Fitting a minibinder to a glutamyl/glutaminyl-tRNA synthetase domain

The surface this binder covers is a largely hydrophobic stretch of helices and loops, bordered by the exposed edge of a strand. It belongs to a glutamyl/glutaminyl-tRNA synthetase class Ib catalytic domain-containing protein from Pseudomonadota. The 69-residue binder lays two helices across it and sets a strand along that edge. Nothing here is measured in a lab: structures and binding effects alike are computed predictions.

The target: MRQSSRRDAYEAATQHLLNNNAAFHCSCTRSELQAAQSSEVRLFDTDELRYPGWCRLGPRAPERKTAVRLFVPRGETAVTDLLQGRFTVDVSAEVGDFVVRRRDGLHAYQLAVVIDDAFQGITAVVRGADLLHSSPRQVILHRMLNLAVPDYAHLPVVTDVNGIKLSKSAGAAAIDIARPTYEVWRALEFLQQTPPPELRRAGLATLWEWAIKHWQPKRLNGLRQATIRVGREDGLT

The starting binder: MRRRERRRRERRREIQALMYIAGYLLQMAKRNGQDLEELLKLIKELLKFIRRRIGKEGKIKVRIDYFVF

Each trial alters the best design so far, the incumbent, and is compared with it. Every residue named below with a number above 69 belongs to the target, and the rest belong to the binder.

Trial 1 is K61Y, on the binder's first strand. Lys61 touches the target from Gln120 to Ile122 and forms hydrogen bonds with Gln120, Thr123 and Ala124. The change yields a predicted binder about equal to the incumbent and is dropped. Tyrosine keeps only the Gly121 contact and the backbone bonds to Thr123, which suggests that lysine's other contacts are dispensable.

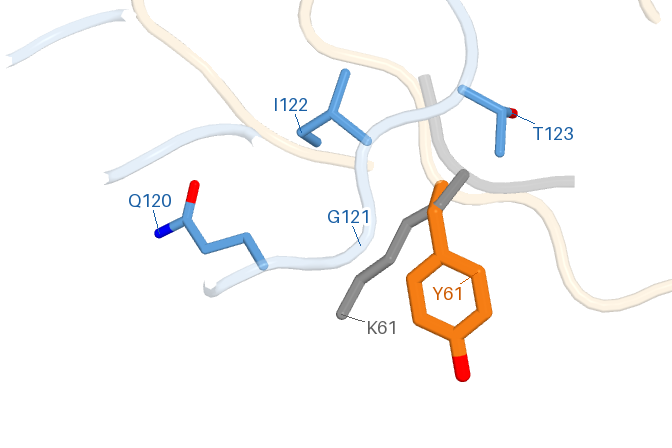
K61Y beside target residues Gln120 to Thr123, with the old side chain gray, the new one orange and the target blue. Here and below, any dashes link polar atoms that lie close in one sampled model; the text counts only contacts that most of the models share.

Trial 2 combines E14L, Q27L, L42M and K61R. In the binder's helices, Glu14 rests on Ile212, Gln27 bonds to the backbone of Pro156 and Val158, and Leu42 meets Pro180, while Lys61 lies on the strand edge. The model expects binding to hold, so the incumbent stays. Leu14 adds Trp208 and Arg61 largely mimics lysine, but Leu27 loses the hydrogen bonds and Met42 only grazes Pro180. Gains and losses may cancel.

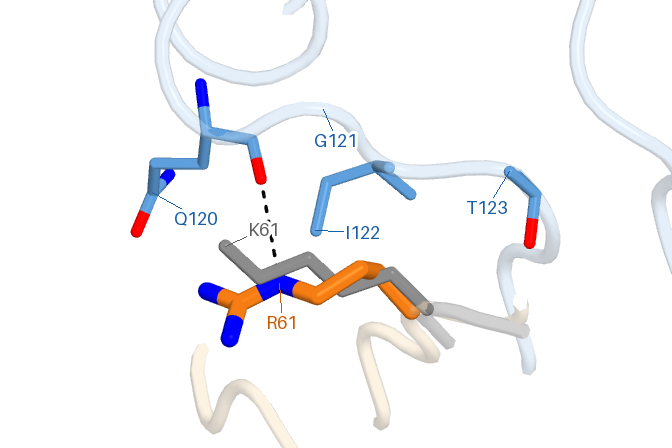
K61R with target residues Gln120, Gly121, Ile122 and Thr123.

Trial 3 is I50Q, in the second helix, where Ile50 just brushes Trp208. Predicted engagement of the target is essentially unchanged, and the change is left behind. Glutamine finds no lasting partner, but there is little contact to lose.

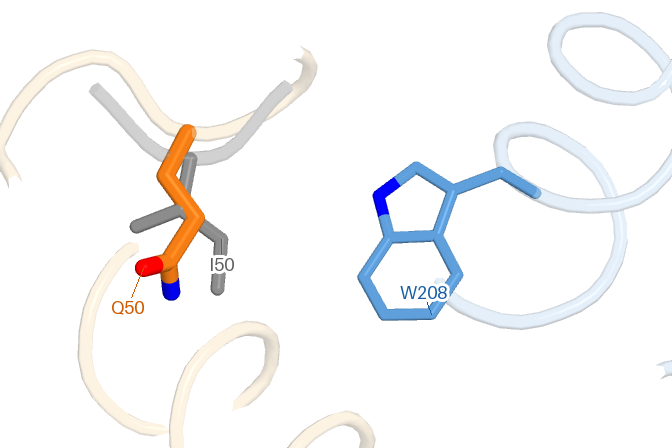
I50Q near the target's Trp208.

Trial 4 is A17Q, in the first helix, where Ala17 sits against Trp215. In this model, the binder appears no better or worse at binding, and alanine stays. Glutamine bonds to the backbone of Ala211 and also reaches Ile212. Other contacts slip, including binder Tyr20 with Leu220, perhaps offsetting the gain.

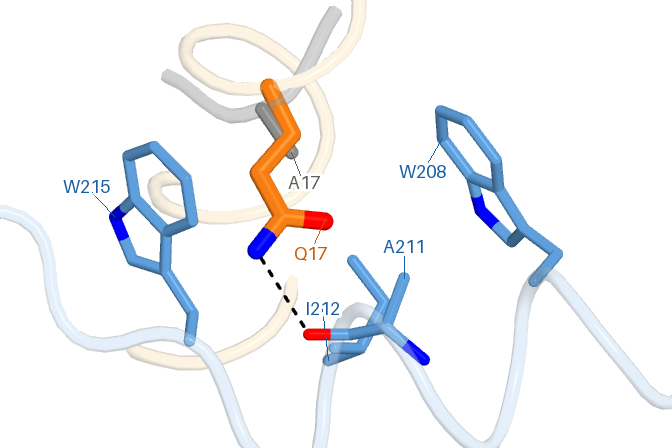
A17Q among target residues Trp208, Ala211, Ile212 and Trp215.

Trial 5 is F49Y. Phe49, in the second helix, lies across Leu204, Ala205 and Trp208. The change is predicted to be neutral for binding and is not kept. Tyrosine holds only Trp208, while the first helix picks up contacts with Trp208 and Val184. The added hydroxyl seems to offer little on this nonpolar patch.

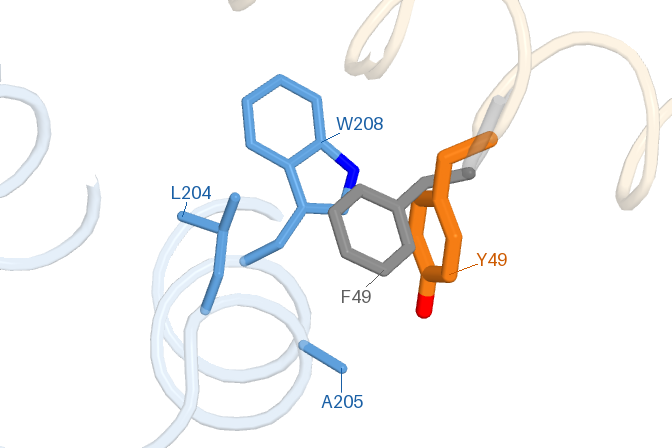
F49Y with target residues Leu204, Ala205 and Trp208.

Trial 6 brings together E14A, L18F, R31I and D65A. Glu14 touches Ile212, Leu18 grazes Trp208, Arg31 forms a salt bridge with Asp130 and leans on Leu166, and Asp65 pairs its backbone with Val126. The set yields a binder predicted to be tighter, which becomes the incumbent. Ile31 gives up the salt bridge and nestles against Leu166 and Ser167, while the other three positions keep their contacts. Replacing charged side chains near nonpolar surface may lower the cost of shedding water, but no single change can take the credit.

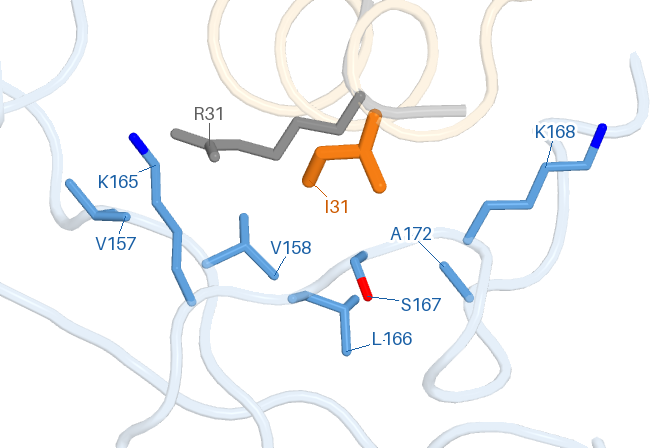
R31I with nearby target residues, including Val158, Leu166 and Ser167.

Trial 7 makes R13K, M28L, I31E and V68S. Arg13 bonds to the backbone of Ile212 and Lys213, Met28 lies among Val158, Leu166, Ile175 and Ile228, Ile31 meets Leu166 and Ser167, and Val68 touches Ile122. The model expects binding to stay about level, and none is kept. Lys13 loses the hydrogen bonds and Leu28 retains only the two isoleucines. A salt bridge from Glu31 to Lys165 and a hydrogen bond from Ser68 to Gln120 may compensate.

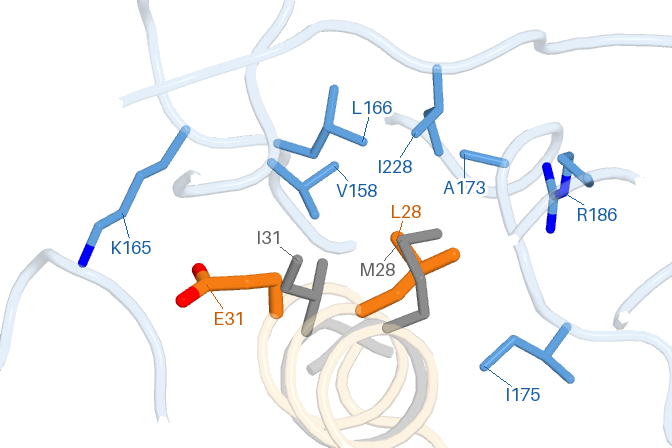
M28L and I31E with target residues including Val158, Lys165, Leu166, Ile175 and Ile228.

Trial 8 makes A14L, A17M, Y20F and I31V, all in the first helix. The alanines touch Ile212 and Trp215 respectively, Ile31 rests on Leu166 and Ser167, and Tyr20 fills a pocket that includes Leu83, Ala153, Leu155, Leu191 and Trp215. Computed engagement remains much the same, so the incumbent stands. Met17 spreads onto Trp208, Ala211 and Ile212, and Leu14 and Val31 keep the old partners. Phe20 occupies nearly the same pocket, suggesting that the ring matters more than the hydroxyl.

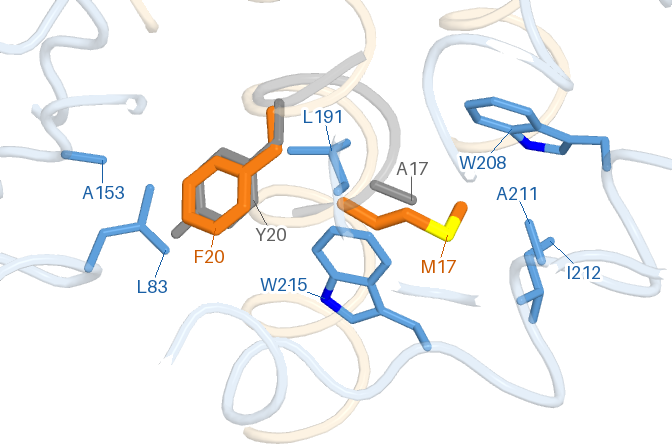
Y20F and A17M with target residues including Leu83, Leu191, Trp208 and Trp215.

Trial 9 combines R13L, F18L, Y24K and L46M. Arg13 bonds to Ile212 and Lys213, Phe18 skims Trp208, Tyr24 covers Val158, Ala187 and Phe190, and Leu46 meets Leu204 and Trp208. In this model, the set appears to leave the binder worse at binding, and it is discarded. Leu18 settles on Trp208, but Leu13 cannot make arginine's hydrogen bonds, Met46 loses Leu204 and Lys24 loses Val158. A charged side chain in tyrosine's hydrophobic site is a plausible cause, though it is not tested alone.

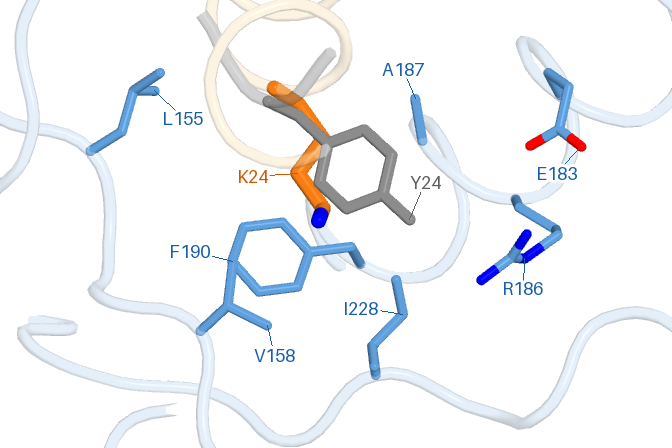
Y24K with target residues including Val158, Ala187 and Phe190.

Trial 10 makes A17V, Y24H, I50G and R63Q. Ala17 touches Trp215, Tyr24 sits on Val158, Ala187 and Phe190, and Ile50 meets Trp208. Arg63 forms a salt bridge with Asp117 and pairs its backbone with Ala124 and Val126. Together the changes are predicted to hurt binding, and they are dropped. Val17 gains neighbors, but His24 loses Val158, Gly50 hardly reaches Trp208, and Gln63 has neither the salt bridge nor the pairing. A loosened strand could explain this, as could the smaller ring at 24 or a helix-weakening glycine.

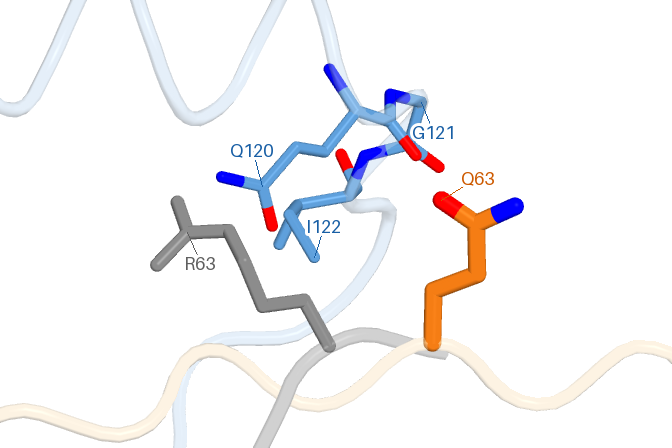
R63Q with target residues Gln120, Gly121 and Ile122, the old binder laid onto the new pose.

Trial 11 joins A14L, E38F, V62T and I64V. Ala14 contacts Ile212, Glu38 in the second helix contacts Ile177, and the strand residues Val62 and Ile64 rest on Ala124 and Val126. The result is a looser binder in the prediction, so the incumbent stays. Leu14 adds Trp208, Phe38 adds Ile175 and Val64 keeps Val126, but Thr62 has no stable contact. Since Leu14 also appears in two neutral trials, suspicion falls on the others, perhaps on the thinner nonpolar face of the strand.

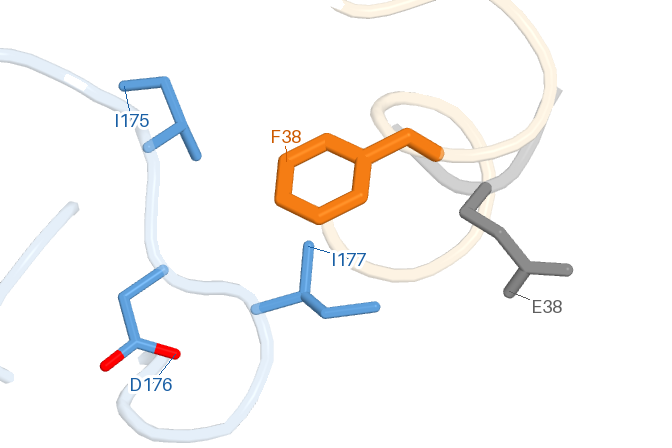
E38F beside target residues Ile175, Asp176 and Ile177.

Trial 12 is I31N, late in the first helix, where Ile31 lies against Leu166 and Ser167. The model expects binding to hold, and isoleucine is retained. Asparagine still touches Leu166 and bonds to its backbone. This loop apparently accepts either a polar or a nonpolar partner.

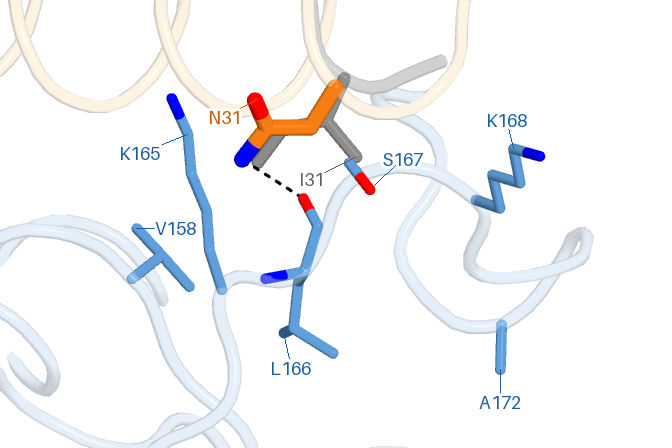
I31N near target residues including Lys165, Leu166 and Ser167.

Trial 13 is A65I, in the loop after the first strand, where Ala65 pairs its backbone with Val126. Modelled engagement stays about where it is, and the change is not adopted. Isoleucine preserves the pairing and adds contact with Arg127, while binder Gln27 loses Val158. The extra bulk seems to bring no net benefit.

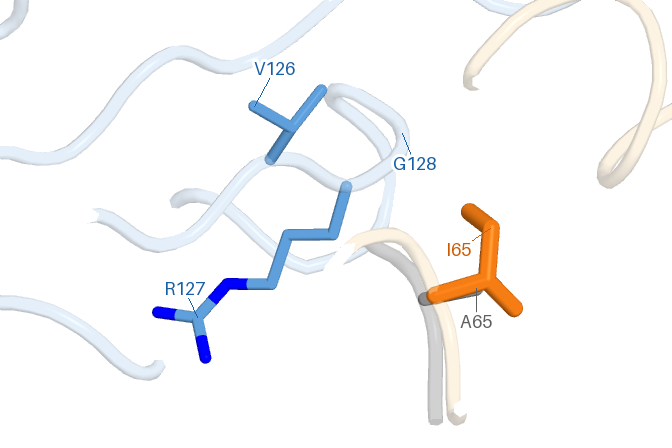
A65I with target residues Val126, Arg127 and Gly128.

Trial 14 combines M19N, L39N, L42Y and K61P. Met19 touches Val126, Leu39 skims Ile175 and Ile177, Leu42 meets Pro180, and Lys61 makes backbone bonds to Thr123. In this model, the binder comes out worse at binding, and the set is dropped. Tyr42 adds Ile175 and Ile177, but both asparagines make little or no contact, and Pro61 loses the bonds to Thr123. Proline has no backbone NH to donate, which makes it a likely contributor, since the tolerated tyrosine and arginine both keep those bonds.

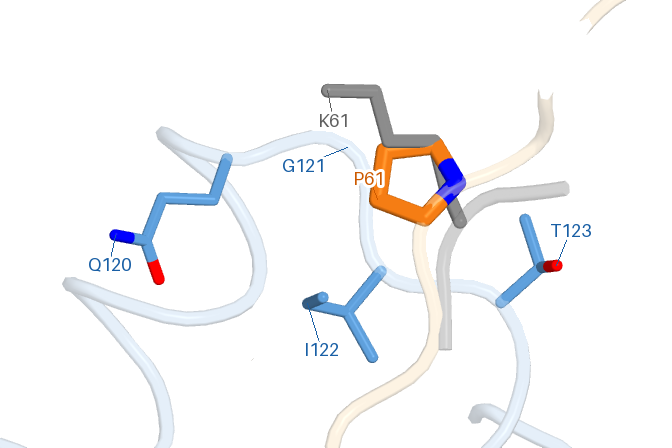
K61P alongside target residues Gln120 to Thr123.

Trial 15 is I50A, in the second helix, where the incumbent's Ile50 rests on Trp208. The change is predicted to help binding and is carried forward. Alanine still touches Trp208, and binder Glu45 now reaches Leu204, though a few first-helix contacts fade. The contacts do not fully explain the gain. A small, helix-favoring residue may seat the helix better, which would fit the lack of benefit from longer glutamine and, less directly, from flexible glycine.

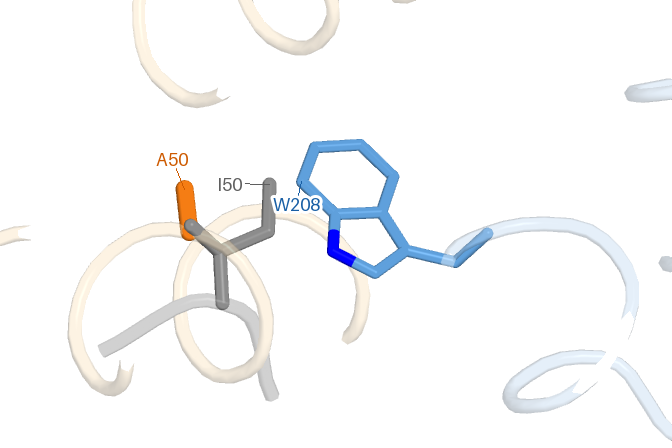
I50A next to the target's Trp208.

That design is the best overall. It carries E14A, L18F, R31I, I50A and D65A, has a confidently modelled interface, and is predicted to bind far better than the starting binder.

Its sequence: MRRRERRRRERRRAIQAFMYIAGYLLQMAKINGQDLEELLKLIKELLKFARRRIGKEGKIKVRIAYFVF

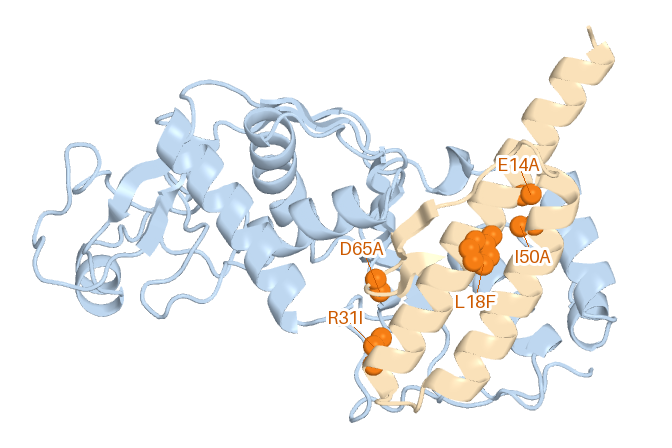
The final complex, with the target pale blue, the binder pale orange and the side chains that differ from the start as orange spheres.

For this target, the predictions favor a first helix with a nonpolar face: an aromatic ring at binder position 20 for the pocket by Leu191 and Trp215, tyrosine at 24 over Val158 and Phe190, and hydrophobic residues at 21 and 28. Arg13, Gln16, Gln27 and Asn32 supply hydrogen bonds around it, while positions 17 and 31 tolerate varied chemistry. On the second helix, the favored design sets Leu46 and Phe49 against Leu204 and, in the only gain traced to a single change, alanine at 50 against Trp208.

Along the strand edge, the predictions favor intact backbone pairing from 61 to 65, nonpolar side chains at 62 and 64, and arginine at 63 facing the target's Asp117. They argue against proline at 61, lysine or histidine at 24, and glutamine at 63, though each warning comes from changes made in groups. Extra contacts from a larger side chain, as at 17 and 65, are not enough to raise predicted binding.